# Mutating a nanobody against an ASPIC/UnbV domain-containing protein

The target was an ASPIC/UnbV domain-containing protein from Gammaproteobacteria.

Target sequence, possibly a single domain: MVRVRTTVQDQVIKIQDSNMDTKFNSLLWHDAQLLSISIDRSNAGNNDIITFVIKWPDGNQNNIVFNDCYLFDARMNFGVVSEESILEAICLDEGVQIPDIKSKWQSLEVTLDDLRCYRIITNSTNSQIDIYALSYALS

Starting nanobody, numbered sequentially along the chain: DVQLVESGGGVVQPGGSLRLSCVASGYSFSSYIMGWYRQAPGKEREKVAHIFGNHRTQYADSAKGRFTISRDESKNTVYLQMNSLRPEDTAAYYCRAIEPAYFRSYWGQGTLVTVSS

Computed backbone of the complex, before any changes:
Amino acid sequence: MVRVRTTVQDQVIKIQDSNMDTKFNSLLWHDAQLLSISIDRSNAGNNDIITFVIKWPDGNQNNIVFNDCYLFDARMNFGVVSEESILEAICLDEGVQIPDIKSKWQSLEVTLDDLRCYRIITNSTNSQIDIYALSYALS
Amino acid sequence: DVQLVESGGGVVQPGGSLRLSCVASGYSFSSYIMGWYRQAPGKEREKVAHIFGNHRTQYADSAKGRFTISRDESKNTVYLQMNSLRPEDTAAYYCRAIEPAYFRSYWGQGTLVTVSS
Repeated sequence: MVRVRTTVQDQVIKIQDSNMDTKFNSLLWHDAQLLSISIDRSNAGNNDIITFVIKWPDGNQNNIVFNDCYLFDARMNFGVVSEESILEAICLDEGVQIPDIKSKWQSLEVTLDDLRCYRIITNSTNSQIDIYALSYALS
Repeated sequence: DVQLVESGGGVVQPGGSLRLSCVASGYSFSSYIMGWYRQAPGKEREKVAHIFGNHRTQYADSAKGRFTISRDESKNTVYLQMNSLRPEDTAAYYCRAIEPAYFRSYWGQGTLVTVSS
């Protein structure tokens, strides 16, 4: 939902919400290599953390840390000797399973306005990884 | 089961402040989403604030900017600091512990807050 007035202050507020989406989408996903996925459930239910280790096409490496995860829906094909290269990735703010997750938590009067689906599609047989989280950070 | 005991309610003049406390008994305080709710006479109970185990917070519009929820893991206590109180804040205030893994919650008996000039 976009409420548009041409003021810089309104754009800063909307850009901060969409800057996380835009920053994610603008990363050099194509031909990046997914090195590992880890799931930290040491604070299960309060902050479920998923970490991807990514080697970018320029050779640099980052951890991408997804915080406050609510669903991890991944289909990955193993057994093939190949780099796990990324075809594309996108941050989605509606659709997919977002309405179902929000509805489940609304019954406890918990709102998840920042919930996003971080979708990553790899080259290996069109594997798809969907991470539903409230935020992410590069480290 | 979790037992919740609220305290800190009372009578205060408009513009005043009160700090509510809720002590939780039971296993694993850090696993609960803690909340404050209120019910004014003749009205439905409404959410005031939630605080998650990682201290992320959510506020009702009526509370934003005036009320602060916080939690102290060492004391199993959740607080509601209420500033700039108005007569319409007069209500019974209830503590809630939400256990998301089992889709259930527990309620305290409430503490009365009266804001009157």

All structures and changes in binding described here were computed, and none was measured at the bench.

## Candidate 1: Phe103Trp

Phe103Trp, in the nanobody's CDR3, raised predicted affinity. The phenylalanine had rested against Lys104 and Leu108 on a target helix. Tryptophan kept both contacts, reached target Trp105 and hydrogen-bonded to Ser107. The indole's broader face and NH donor probably suited this partly polar surface, and the mutation entered the working design.

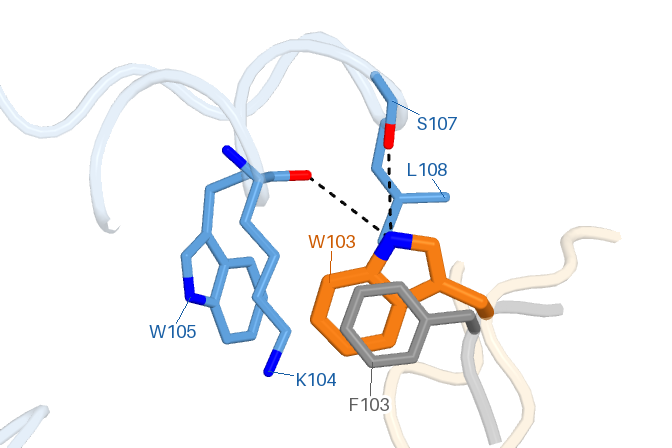
Phe103Trp, with the old side chain in gray, the new one in orange and target Lys104, Trp105, Ser107 and Leu108 in blue. These views use one predicted model apiece and draw its polar contacts as dashes; the discussion ignores those that don't recur across predictions.

## Candidate 2: Asn54Ser, Arg56Ile, Ile98Tyr

With Asn54Ser and Arg56Ile in CDR2 and Ile98Tyr in CDR3, predicted affinity fell steeply. Asn54 had hydrogen-bonded to target Asp68 and the Asn46 backbone, Arg56 had engaged target Tyr70 and Leu134, and Ile98 had leaned on target Leu108. The variant could not be placed reliably on the target. Loss of the polar CDR2 contacts was a plausible cause, but no single mutation could be blamed.

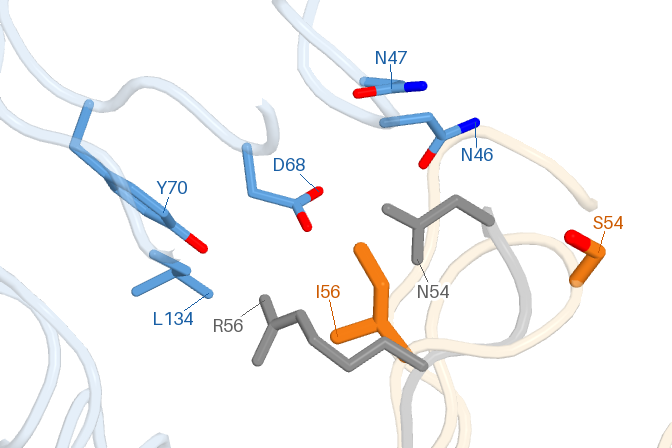
Arg56Ile and Asn54Ser laid onto the earlier design's pose, near target Asn46, Asp68, Tyr70 and Leu134.

## Candidate 3: Trp103Leu

Trp103Leu lowered predicted affinity. Leucine still touched target Leu108 but gave up Lys104, Trp105 and the Ser107 hydrogen bond. Elsewhere, nanobody Tyr37 lost its hydrogen bond to target Glu109, and His50 its packing against that residue. Hydrophobicity alone seemed insufficient at position 103 without the reach of the indole.

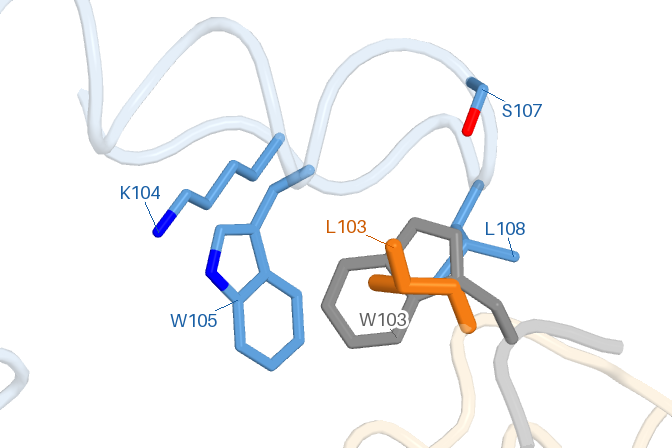
Trp103Leu beside target Lys104, Trp105, Ser107 and Leu108.

## Candidate 4: Ser30Gly

Predicted affinity was essentially unchanged by Ser30Gly in CDR1. The serine had bonded to target Asn46 through its backbone, which glycine also did, so the hydroxyl appeared dispensable. The working design kept serine.

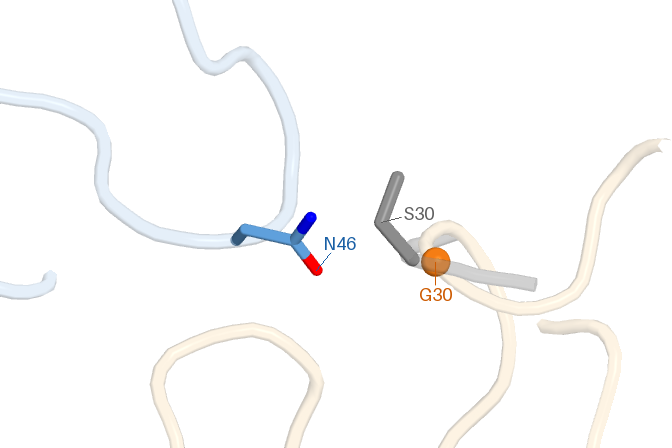
Ser30Gly next to target Asn46.

## Candidate 5: Ser30Asp

Ser30Asp left predicted affinity about level. The backbone hydrogen bond to target Asn46 gave way to a glancing contact, suggesting that this bond contributed little here. The aspartate was not carried forward.

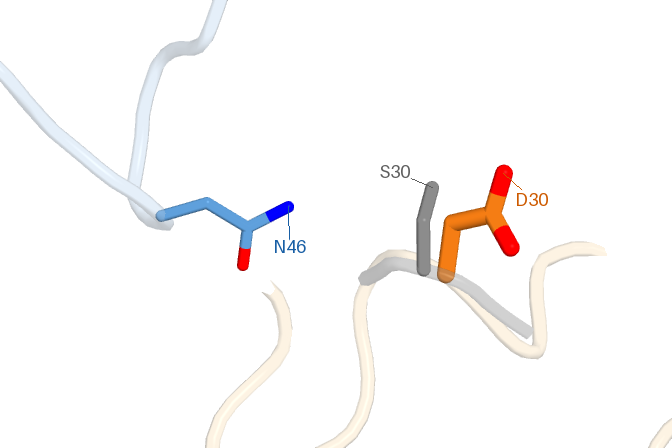
Ser30Asp next to target Asn46.

## Candidate 6: Gln58Glu, Ile98Leu, Trp103Phe

Combining Gln58Glu in CDR2 with Ile98Leu and Trp103Phe in CDR3 made little difference to predicted affinity. Gln58 had bonded to the side chain and backbone of target Thr111, whereas glutamate bonded to the backbones of Thr111 and Leu112 and lay against Val110. Leu98 preserved the contact with target Leu108, which was also the only partner left to Phe103. A gain at position 58 may have offset the loss of tryptophan. None of the three was adopted from this candidate.

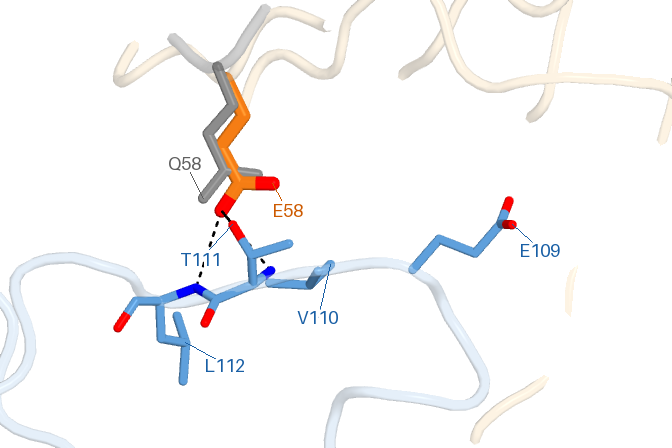
Gln58Glu along target Glu109, Val110, Thr111 and Leu112.

## Candidate 7: Arg56Glu

Predicted affinity fell with the CDR2 charge reversal Arg56Glu. Arginine's hydrogen bond to target Tyr70 and its packing against Leu134 disappeared, and the new carboxylate sat close to target Asp68. Repulsion between the acids probably compounded those losses. Nanobody Tyr37 also lost its bond to target Glu109.

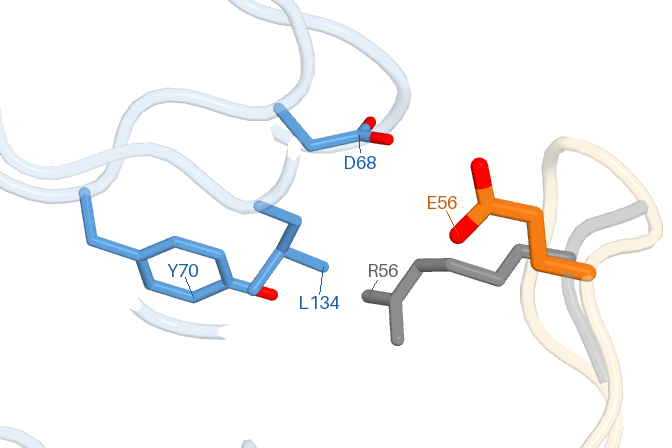
Arg56Glu among target Asp68, Tyr70 and Leu134.

## Candidate 8: Ile33Tyr

Ile33Tyr, in CDR1, sent predicted affinity sharply down. Isoleucine had only grazed target Trp105 and Val110, while tyrosine packed against Trp105 and hydrogen-bonded to the backbone of target Gly45. These added contacts did not explain the fall, although the larger ring may have been hard to accommodate.

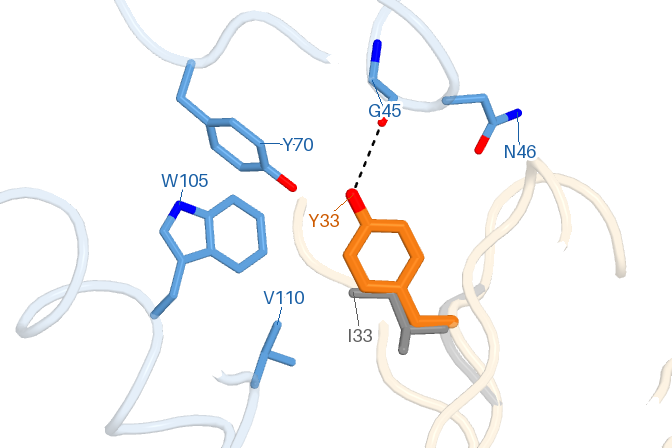
Ile33Tyr, with the old binder laid onto the new pose, near target Gly45, Trp105 and Val110.

## Candidate 9: Asn54Ile, Gln58His, Ile98Leu

Together, Asn54Ile, Gln58His and Ile98Leu caused a large drop in predicted affinity. The original residues had bonded to target Asn46, Asp68 and Thr111 and touched Leu108, but the new complex was too uncertain for its contacts to be read. Ile98Leu had appeared in candidate 6 without a net penalty, so suspicion fell on the CDR2 pair, particularly the isoleucine, whose side chain cannot hydrogen-bond.

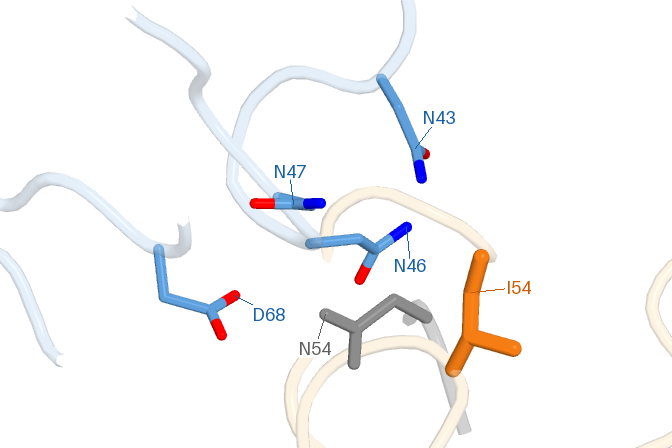
Asn54Ile with target Asn43, Asn46, Asn47 and Asp68.

## Candidate 10: Gly53Val

Gly53Val in CDR2 reduced predicted affinity. Valine packed against target Asn46, which glycine had merely brushed, but neighbouring nanobody Asn54 lost its bond to the Asn46 backbone. The Tyr37 bond and His50 packing to target Glu109 also went. A branched side chain may have disturbed how the loop sat.

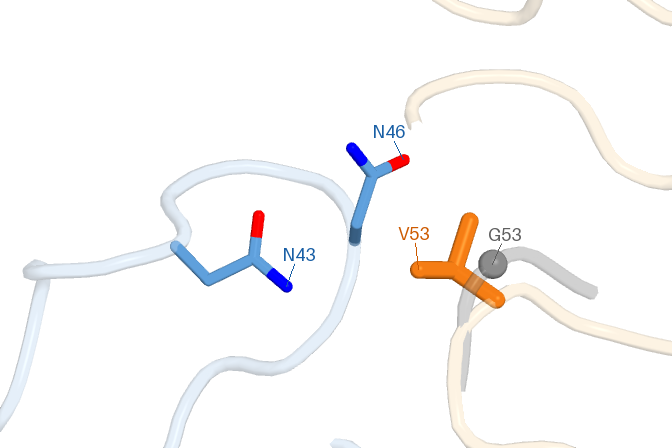
Gly53Val near target Asn43 and Asn46.

## Candidate 11: Asn54Leu

With Asn54Leu alone, predicted affinity plunged. Leucine made no lasting target contact, forfeiting the bonds to Asp68 and the Asn46 backbone. Nanobody Arg56 gained packing against Asp68, while Tyr37 and His50 again lost contacts with target Glu109. Because leucine is close to asparagine in size, the result pointed to the polar amide, consistent with the falls in candidates 2 and 9.

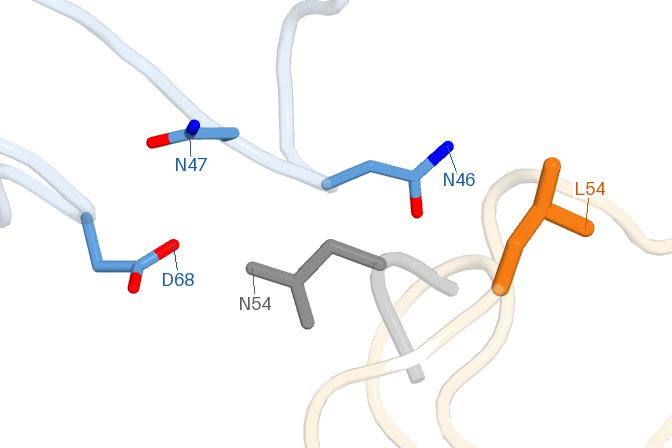
Asn54Leu facing target Asn46, Asn47 and Asp68.

## Candidate 12: Gln58Ser

Predicted affinity held roughly steady after Gln58Ser. The short serine scarcely reached target Thr111, losing glutamine's hydrogen bonds, and framework residues Tyr37 and Lys47 lost theirs to target Glu109. The contacts did not account for this tolerance, which cautioned against blaming earlier falls on the Tyr37 bond. The working design stayed as it was.

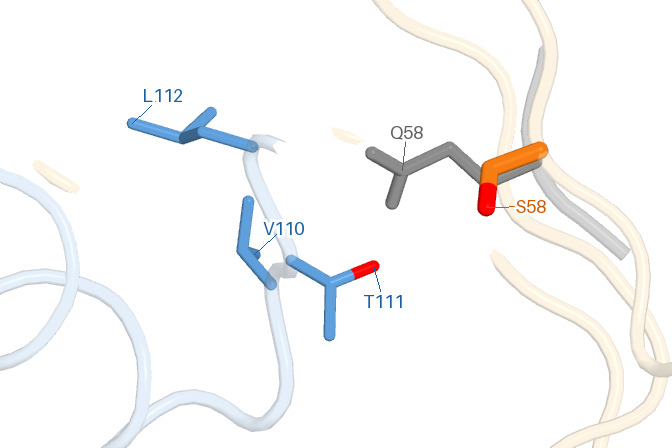
Gln58Ser beside target Val110, Thr111 and Leu112.

## Candidate 13: Phe52Arg

Phe52Arg, in CDR2, hardly moved predicted affinity. Packing against target Val110 was exchanged for a hydrogen bond to Tyr70. Nanobody Arg56 gained contacts with target Asp68 and Ser135, while the Tyr37 bond and His50 packing to Glu109 were lost. The gains and losses apparently balanced, and phenylalanine was retained.

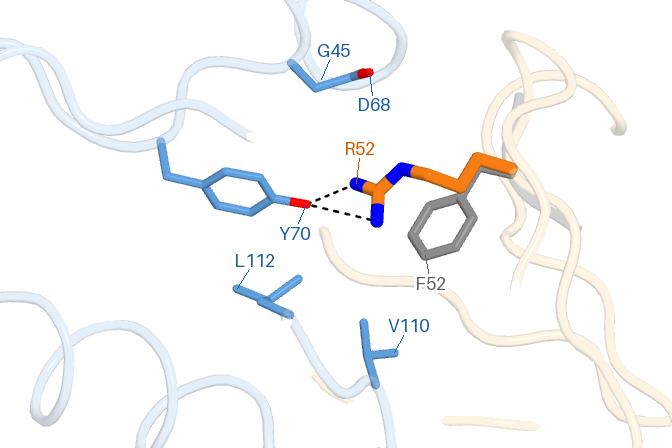
Phe52Arg amid target Asp68, Tyr70 and Val110.

## Candidate 14: Gln58Glu

Predicted affinity rose when Gln58Glu was made by itself. Glutamate preserved the bonds to target Thr111, added one to the Leu112 backbone and packed against Val110 and Thr111. A carboxylate accepts hydrogen bonds on both oxygens, which probably suited the successive backbone NH groups of this loop. The result supported the idea of opposing effects in candidate 6, and Glu58 joined Trp103 in the working design.

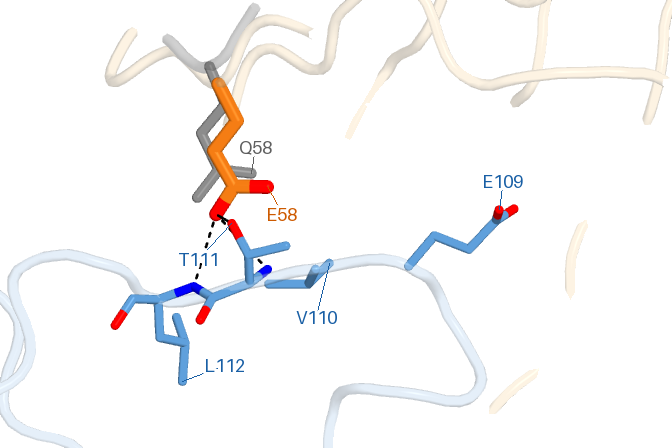
Gln58Glu with target Glu109, Val110, Thr111 and Leu112.

## Candidate 15: Ser28Asp, Ser31Lys, Tyr32Leu

The CDR1 mutations Ser28Asp, Ser31Lys and Tyr32Leu lifted predicted affinity. None of the old residues had made a stable target contact, and neither did Asp28. Lys31, however, lay against target Asn43, and both Lys31 and Leu32 bonded to target Asn46 through their backbones.

Nearby, the nanobody backbone gained bonds from Ser30 to target Asn43 and from Gly53 to Asn46, while Asn54 traded its Asn46 contacts for a bond to target Asn47. With so much main chain involved, a better loop fit seemed the likeliest explanation. All three mutations entered the working design, their separate contributions unresolved.

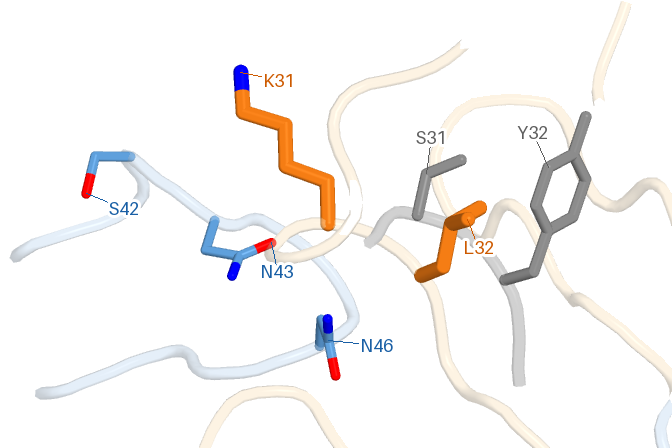
Ser31Lys and Tyr32Leu alongside target Ser42, Asn43 and Asn46.

## Candidate 16: Ser30Gly, Phe52Trp, Arg96Leu

Ser30Gly, Phe52Trp and Arg96Leu, one in each CDR, lowered predicted affinity greatly. Gly30 kept the backbone bond to target Asn46 but not Asn43, and Trp52 still met target Val110. Leu96 replaced neither arginine's salt bridge with target Glu109 nor its bond to the Leu108 backbone.

The nanobody shifted, bringing Glu58 near the like charge of target Asp113. Lys31 and Leu32 lost their bonds to target Asn46, and Tyr37 its bond to Glu109. Removing Arg96 was a plausible trigger, though it was never tested alone.

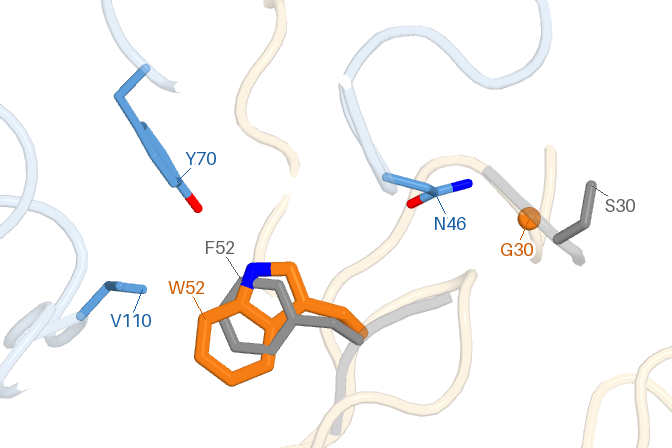
Phe52Trp and Ser30Gly with target Asn46, Tyr70 and Val110.

## The final design

Candidate 15 was the best overall, carrying Ser28Asp, Ser31Lys, Tyr32Leu, Gln58Glu and Phe103Trp. Its predicted affinity was far above that of the starting nanobody, and its interface was modelled with confidence.

Final sequence: DVQLVESGGGVVQPGGSLRLSCVASGYDFSKLIMGWYRQAPGKEREKVAHIFGNHRTEYADSAKGRFTISRDESKNTVYLQMNSLRPEDTAAYYCRAIEPAYWRSYWGQGTLVTVSS

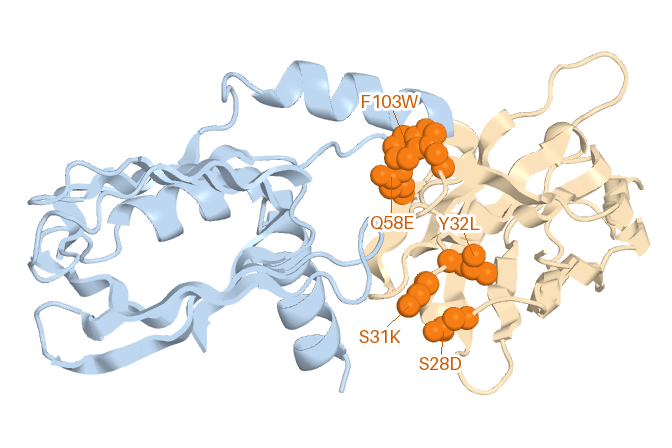
The whole final complex, with the target pale blue, the nanobody pale orange and side chains that differ from the start as orange spheres.

## What this target wants from a binder

The predictions favored tryptophan at nanobody position 103, spanning the target helix from Lys104 to Leu108, and glutamate at 58, accepting bonds from the target backbone at Thr111 and Leu112. Around target Asp68 and Tyr70, they preferred a polar amide at 54 and a positive arginine at 56. They also favored Asp28, Lys31 and Leu32 as a set, with the CDR1 backbone engaging target Asn43 and Asn46. Keeping Arg96 opposite target Glu109 looked prudent, on less direct evidence.

Positions 30 and 52 tolerated the single mutations tried. The predictions argued against hydrophobic residues at 54, an acid at 56, leucine at 103, and the added bulk of tyrosine at 33 or valine at 53, even where that bulk made new contacts.